# Designing a minibinder against the copper chaperone PCu(A)C

This site on PCu(A)C, a copper chaperone from Neisseriaceae, mixes methionines and histidines with charged side chains across a surface of strands and loops. A binder has to cover the nonpolar groups while compensating the polar ones for the water they lose.

Target sequence: MKKTVFTLAAALLCNMAMAQGIETSEVYARPTVEGMHASGVFLNFNNTDKQNDKLIGAEVDAKLATAQIHNHINENGVMKMREVKGGVDLPAGQTQAFKPGSYHIMLMNLQKTLKVGDTFPLTLKFERNKPQTVTVTVKEMGHMAGHQHGKHEHKH

Starting minibinder, 68 residues: QFDYDFEEKEFERFMKRKGKKLTELDANKYATKYRKLKNEAKKKGNKKDEAKYARMESLFMYYFFWVE

This is the structural model for those sequences.
């Protein structure tokens, strides 16, 4: 009986020690006025693995919105925002930014107003790494200039 | 979702007309306003106004995701 318990505990610790992969940072969403139907989530992905990966999905609570991976594209002088259906490459040892004017997580059919200071979970799905749930903080760009990292860095 | 595509020159003229001080929150407000106007024009069967307001909504939404 005691040997079986120790084996389970050792397996748990081993799994936690092997949990390297995609690190996220600066995870925020833009605030909205009442009645707005969409917003964006922006973040950085740092691939700490020795192998390439790919962001292939993003999800929030369906009671909040539908999430999609989007990009700004310019095709022969025609400007658009489009879903990235093939996923976004996360090259080994590199950081991929999701920033204004580029890749972003679009929140569509937004069911509630996003107020500065609000938080919500975002689940990110990768081709190679296990899914991750991260905390999104709603904040304004000007607010970032003079502020710390926000609430999601509390209690490490 | 936003199935309005626009010429790069159209966005450049839009940027010039809006000036340099438009915030993401301002863009959010304008997009919401033009969405309401679009929906009202649709209810009245005014297809010309509906298309005009849909274009304005799309430009402000594009700007909302584009502005740093």
């Amino acid at each position: 009986m005691k040997k079986t318990v120790f084996t389970l505990a050792a397996a748990l610790l081993c799994n936690m020690a092997m949990a390297q992969g995609i690190e996220t940072s600066e995870v925020y969403a833009r605030p909205t006025v009442e009645g707005m139907h969409a917003s964006g989530v922006f973040l950085n992905f740092n691939n700490t693995d020795k192998q390439n990966d790919k962001l292939i999905g993003a999800e929030v609570d369906a009671k909040l919105a539908t999430a999609q991976i989007h990009n700004h594209i310019n095709e022969n002088g025609v400007m658009k925002m489009r879903e990235v259906k093939g996923g976004v490459d996360l090259p080994a040892g590199q950081t991929q930014a999701f920033k204004p004017g580029s890749y972003h997580i679009m929140l569509m059919n937004l069911q509630k107003t996003l107020k500065v200071g609000d938080t919500f979970p975002l689940t990110l799905k990768f081709e190679r790494n296990k899914p991750q749930t991260v905390t999104v903080t709603v904040k304004e760009m000007g607010h970032m200039a003079g502020h710390q990292h926000g609430k999601h860095e509390h209690k490490h | 979702q936003f199935d309005y595509d626009f010429e790069e020159k159209e966005f450049e003229r839009f940027m010039k007309r809006k000036g340099k001080k438009l915030t993401e929150l301002d863009a959010n407000k304008y997009a919401t306003k033009y969405r309401k106007l679009k929906n009202e024009a649709k209810k009245k069967g005014n297809k010309k106004d509906e298309a005009k307001y849909a274009r304005m909504e799309s430009l402000f939404m594009y700007y909302f995701f584009w502005v740093e």

Every structure here, and every verdict on whether binding rises, falls or holds, is computed rather than measured. Each variant is made from the template, the best design so far. Residues belong to the binder unless identified as the target's.

## E8W+F64P

Following E8W+F64P, the complex is predicted to be far less stable. W8 keeps the backbone hydrogen bond to target G77 but loses contact with target M79. In helix 3, P64 gives up a backbone bond to target R30 and contact with target S39, and the binder shifts. Proline may distort the helix, though either mutation could be responsible.

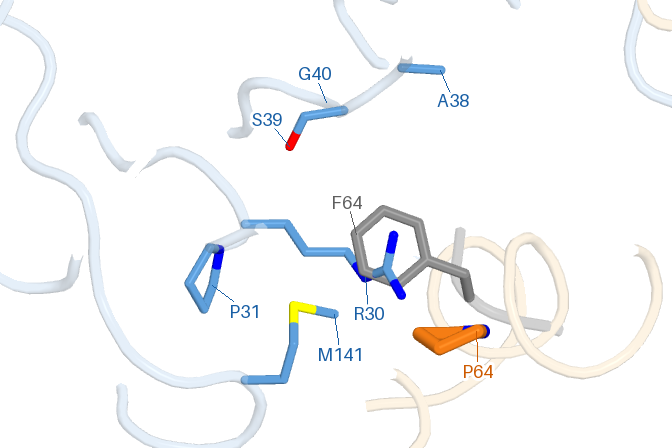
F64P near target R30, S39 and M141, with the old side chain gray, the new one orange and target residues blue. The close-ups each come from a single predicted structure, whose polar contacts are dashed; the discussion ignores those that don't recur across predictions.

## L25N+E68D

Upon L25N+E68D, the complex is expected to form far less readily. In the template, L25 only grazes target V33, and E68 brushes target R30, P100 and M141. The variant cannot be placed reliably, and such marginal contacts do not explain the loss.

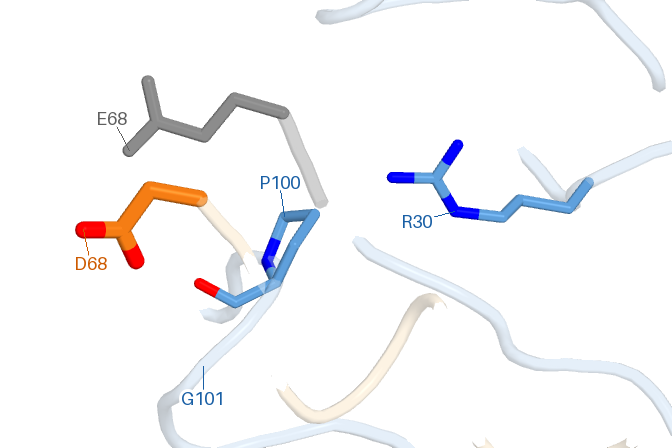
E68D beside target R30, P100 and G101.

## F2W+F65Y

The F2W+F65Y variant is predicted to engage the target far less strongly than the template does. F2 originally touches target M106, while F65 nestles among target S39, G40, M81, H104 and M106. No dependable binding geometry emerges. That pocket may not accommodate a hydroxyl, or tryptophan may be too bulky at position 2.

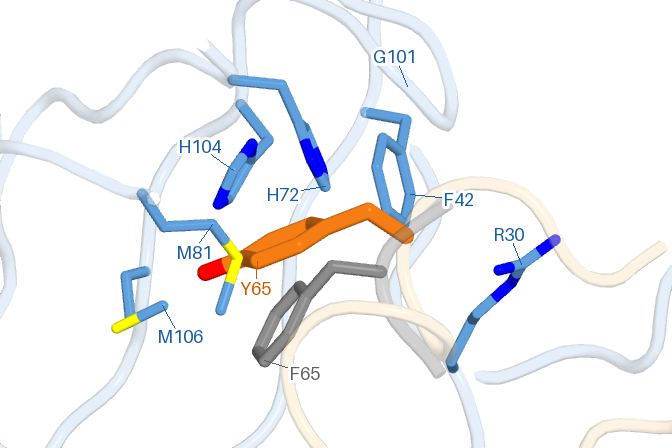
F65Y, overlaid on the template's pose, among target H72, M81, H104 and M106.

## L25M+N28D

Following L25M+N28D, the modelled complex is much less stable. N28, in helix 2, lies against target T32 and M36 and hydrogen-bonds to the backbone of target V33. Neither new residue holds a lasting contact, and the binder moves, losing its bonds to target H72. A plausible cause is that aspartate lacks asparagine's hydrogen-bond donor and is costly to bury.

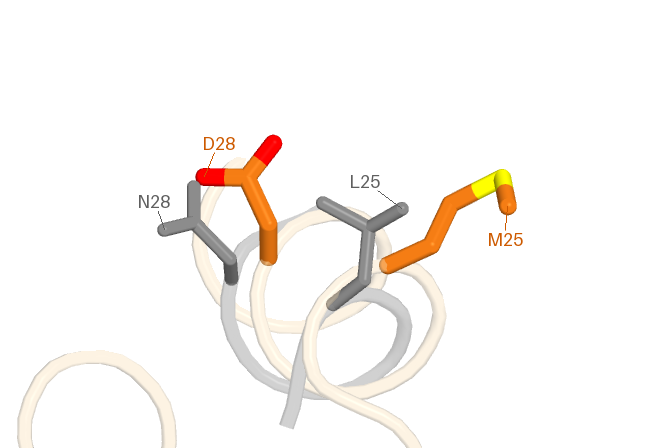
L25M+N28D, with the template overlaid on the new pose and no target residue near enough to draw.

## E7S+E24W

With E7S+E24W, the complex is predicted to form about as readily, and the template is retained. Position 7 remains peripheral. In helix 2, W24 trades a salt bridge with target R30 for packing along target R30, P31 and E140, which may compensate. Elsewhere, Y62 loses its hydrogen bond to target H72, which W66 now touches.

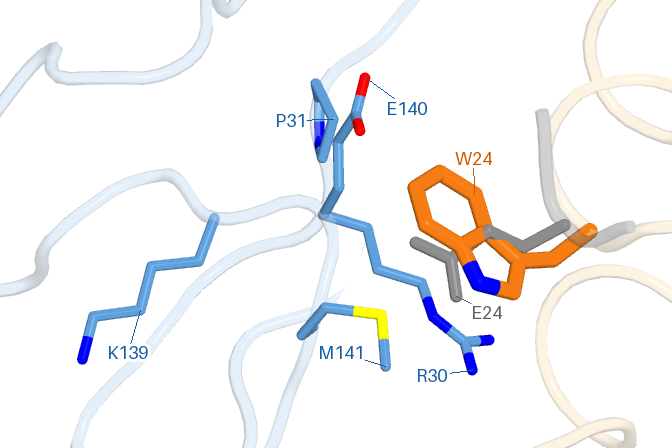
E24W beside target R30, P31 and E140.

## E7Y+Y62Q

The E7Y+Y62Q variant is expected to engage the target much more weakly. Y7 finds no stable partner. Q62 hydrogen-bonds with target H72 and K80 but lacks the ring's packing against target H72 and M79. Backbone bonds to target G77 and M79 also disappear, as does D5's salt bridge, suggesting that the binder's strand has loosened.

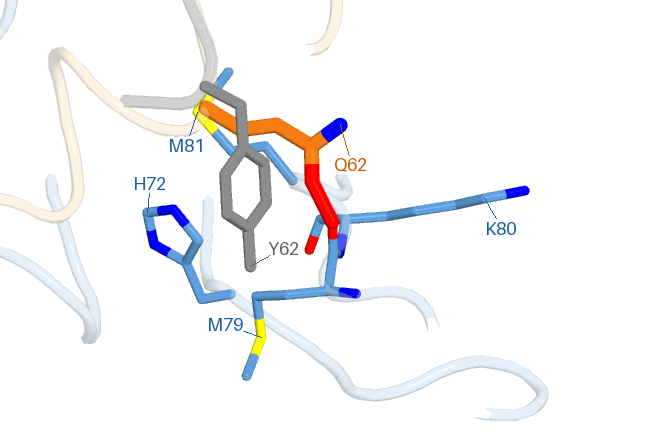
Y62Q among target H72, M79, K80 and M81.

## F64E+V67I

Following F64E+V67I, computed stability falls sharply, and the binder's placement is uncertain. Both original residues bond to target R30 through their backbones, and F64 also rests against target R30 and S39. Glutamate could in principle pair with that arginine, but may be a poor substitute for a broad ring. V67I could also contribute.

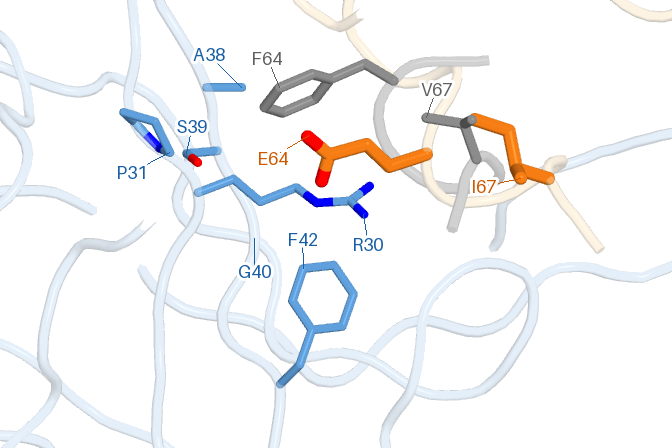
F64E+V67I, overlaid on the template's pose, near target R30, S39 and F42.

## D5E+K18Y

Upon D5E+K18Y, the complex is predicted to form more readily, and this variant becomes the template. On the binder's strand, E5 keeps the contact with target K80 and the salt bridge to target R82, and now also lies against that arginine. Y4 gains a backbone bond to target R82, and W66 another to target G101. Position 18 has no steady contact before or after, so glutamate's longer reach is the likelier explanation, though it is not tested alone.

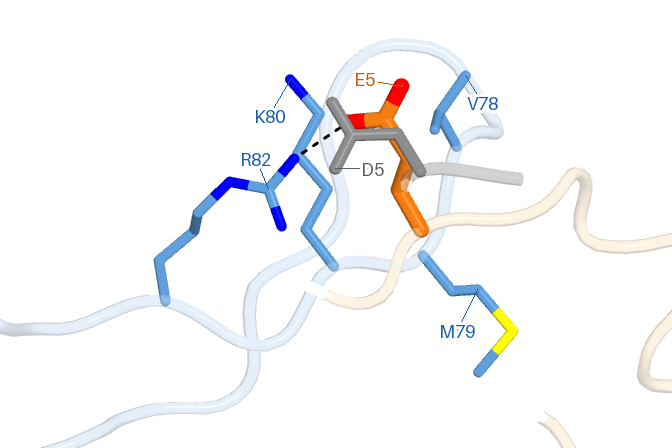
D5E beside target K80 and R82.

## T32K+F65L

The T32K+F65L variant is predicted to engage the target less strongly than the new template does. Binder position 32, previously marginal, now bonds to the backbone of target E34. L65 still reaches target M81 and M106 but loses target S39, G40 and H104, along with the backbone bond to target H72. Leucine probably underfills the pocket.

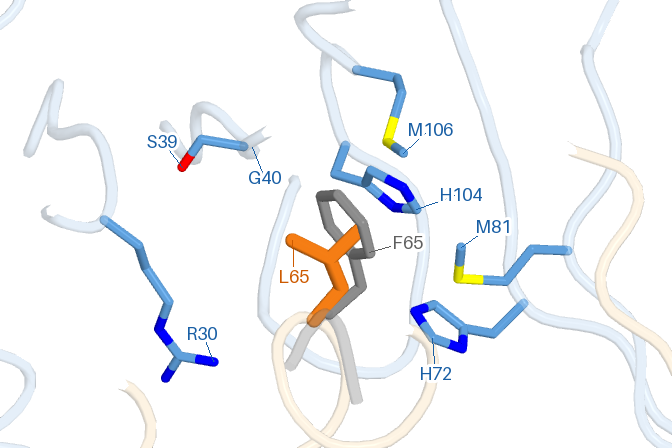
F65L among target S39, G40, M81, H104 and M106.

## Y4D+M61L

Following Y4D+M61L, the modelled complex is about equally stable, and neither mutation is kept. L61 covers target M36 and H37 as methionine does, consistent with a conservative hydrophobic swap. D4 loses tyrosine's packing against target M81 and its backbone bonds to target M81 and R82. The contacts do not show why this costs so little.

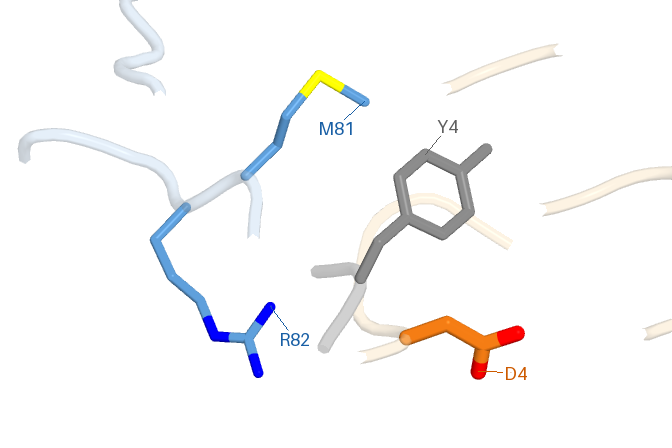
Y4D beside target M81 and R82.

## F65P+E68A

Upon F65P+E68A, the complex is expected to form far less readily, with no trustworthy pose. E68 is peripheral, whereas F65 fills its pocket and makes backbone bonds to target H72 and G101. Proline removes both the aromatic ring and the backbone NH, making it the more likely cause.

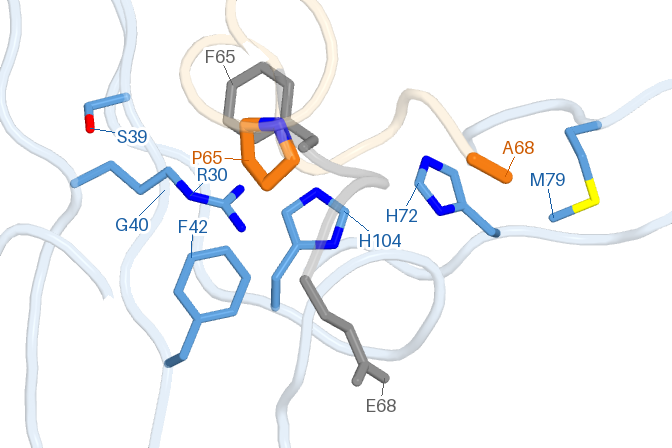
F65P+E68A with target R30, S39, H72 and H104.

## E8K+E68K

The E8K+E68K variant is predicted to engage the target far less strongly. In the template, E8 hydrogen-bonds to target N74 and G77 and sits against target M79. K8 merely skims this region, K68 stays peripheral, and Y4 loses its backbone bonds to the target. The charge reversals may be unfavorable near the target's lysines and arginines.

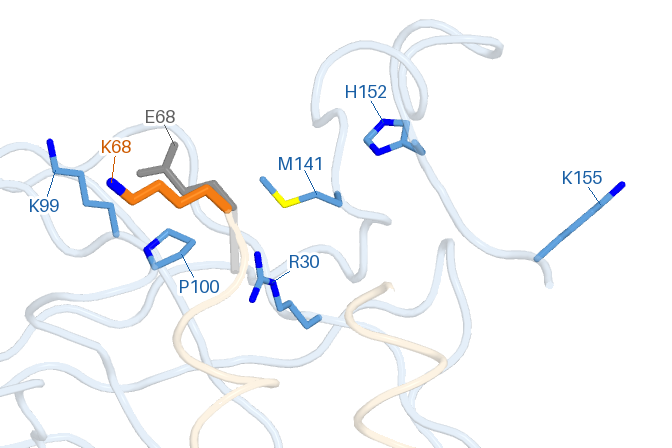
E68K near target R30, K99, P100 and M141.

## N28Y+M61E

Following N28Y+M61E, the computed complex is much less stable. Y28 still touches target M36, but bonds to the backbone of target H37 instead of V33. E61 loses methionine's contacts with target M36 and H37. Extra bulk at position 28 and a charge at position 61 could each spoil the fit against this loop.

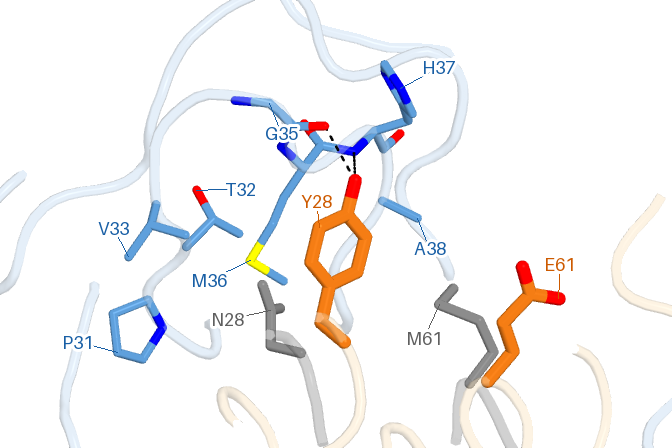
N28Y+M61E beside target V33, M36 and H37.

## D3T+Y62F

With D3T+Y62F, the complex is predicted to form less readily. T3 loses contact with target R82, and Y4's bond to that arginine goes too. F62 preserves the ring packing but cannot hydrogen-bond to target H72 through its side chain. That bond also vanishes in E7S+E24W at little net cost, so the missing hydroxyl may be only part of the explanation.

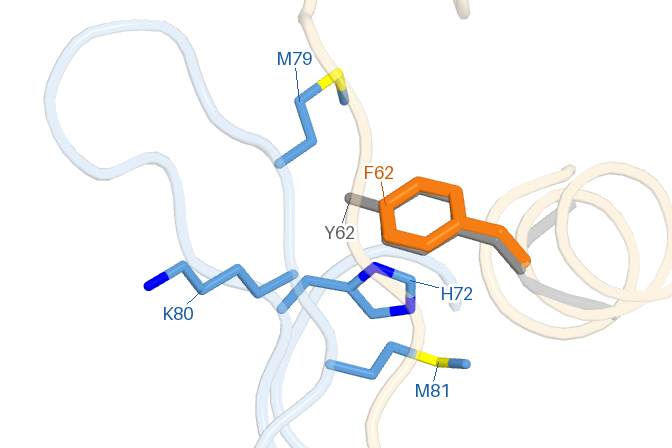
Y62F among target H72, M79, K80 and M81.

## E5I+E8P

The E5I+E8P variant is expected to engage the target less strongly. I5 still meets target K80 but cannot form the salt bridge to target R82. P8 touches target G77 while losing the bonds to target N74 and G77 and the contact with target M79. Both mutations remove an acid and its polar interactions, so either could matter.

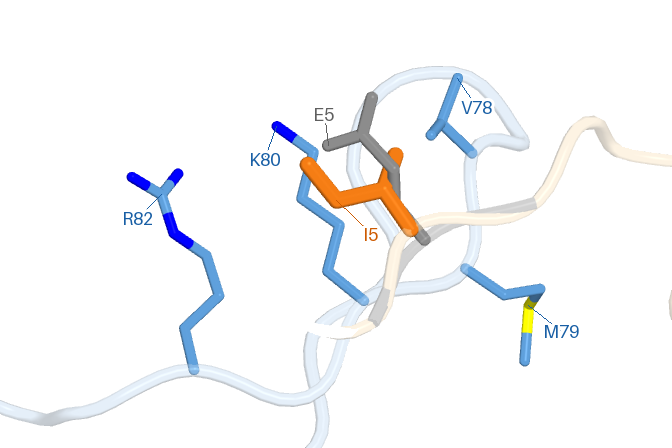
E5I beside target V78, K80 and R82.

## F2Y+N28S

Following F2Y+N28S, the complex is predicted to be more stable, and both mutations are kept. Y2 retains the ring's contacts with target H37, A38, M106 and M108 and adds hydrogen bonds to target H37 and N109. S28 preserves the bond to the backbone of target V33, while binder L25, A31 and T32 gain contacts with target P31, M36 and G35, respectively. The new hydroxyl at position 2, a closer approach of helix 2 allowed by serine, or both may account for the gain.

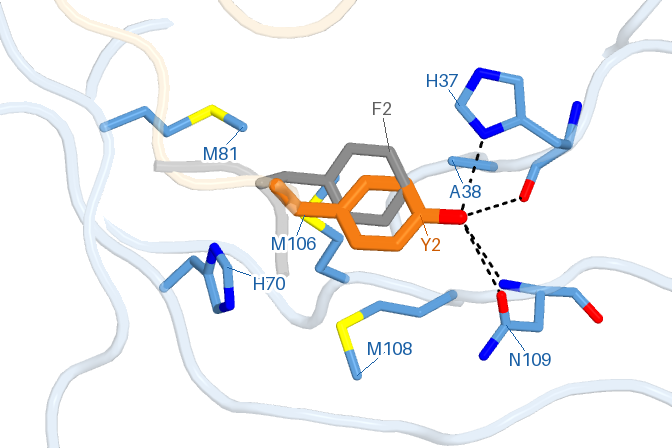
F2Y among target H37, A38, M106, M108 and N109.

## The design carrying F2Y+D5E+K18Y+N28S

The best design overall carries F2Y+D5E+K18Y+N28S. It is predicted to bind better than the starting design, and its interface is modelled with confidence.

Final sequence: QYDYEFEEKEFERFMKRYGKKLTELDASKYATKYRKLKNEAKKKGNKKDEAKYARMESLFMYYFFWVE

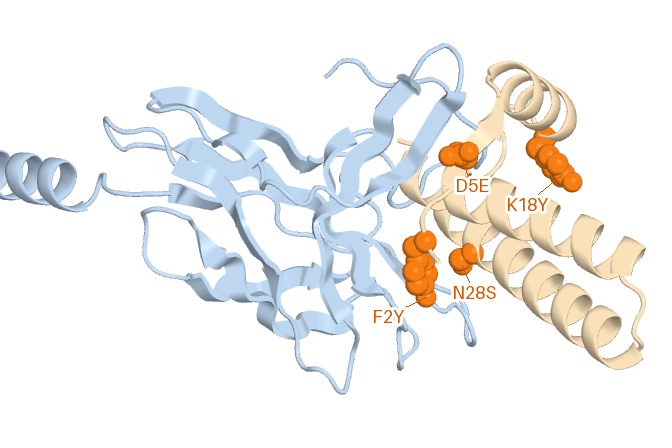
The whole final complex, with the target pale blue, the binder pale orange and the mutated side chains as orange spheres.

## What the predictions favor

Because mutations come in pairs, preferences at single positions are inferences. The predictions favor an aromatic core on helix 3: F65 in the pocket by target M81, H104 and M106, Y62 against target H72 and M79, and F64 against target R30. Position 61 suits a nonpolar side chain, methionine or leucine, over target M36 and H37.

Around this core, the binder's strand pairs with the backbone of target M79 and M81. Glutamate is favored at position 5, facing target R82, and at position 8, beside target G77 and M79. Position 2 suits tyrosine, which combines packing with hydrogen bonding, and position 28 suits a small, neutral, polar residue that bonds to the backbone of target V33.

Positions 4 and 24 appear more tolerant. The predictions argue against proline at 8, 64 or 65, acids at 28, 61 or 64, lysines replacing the acids at 8 and 68, and either enlarging or shrinking F65.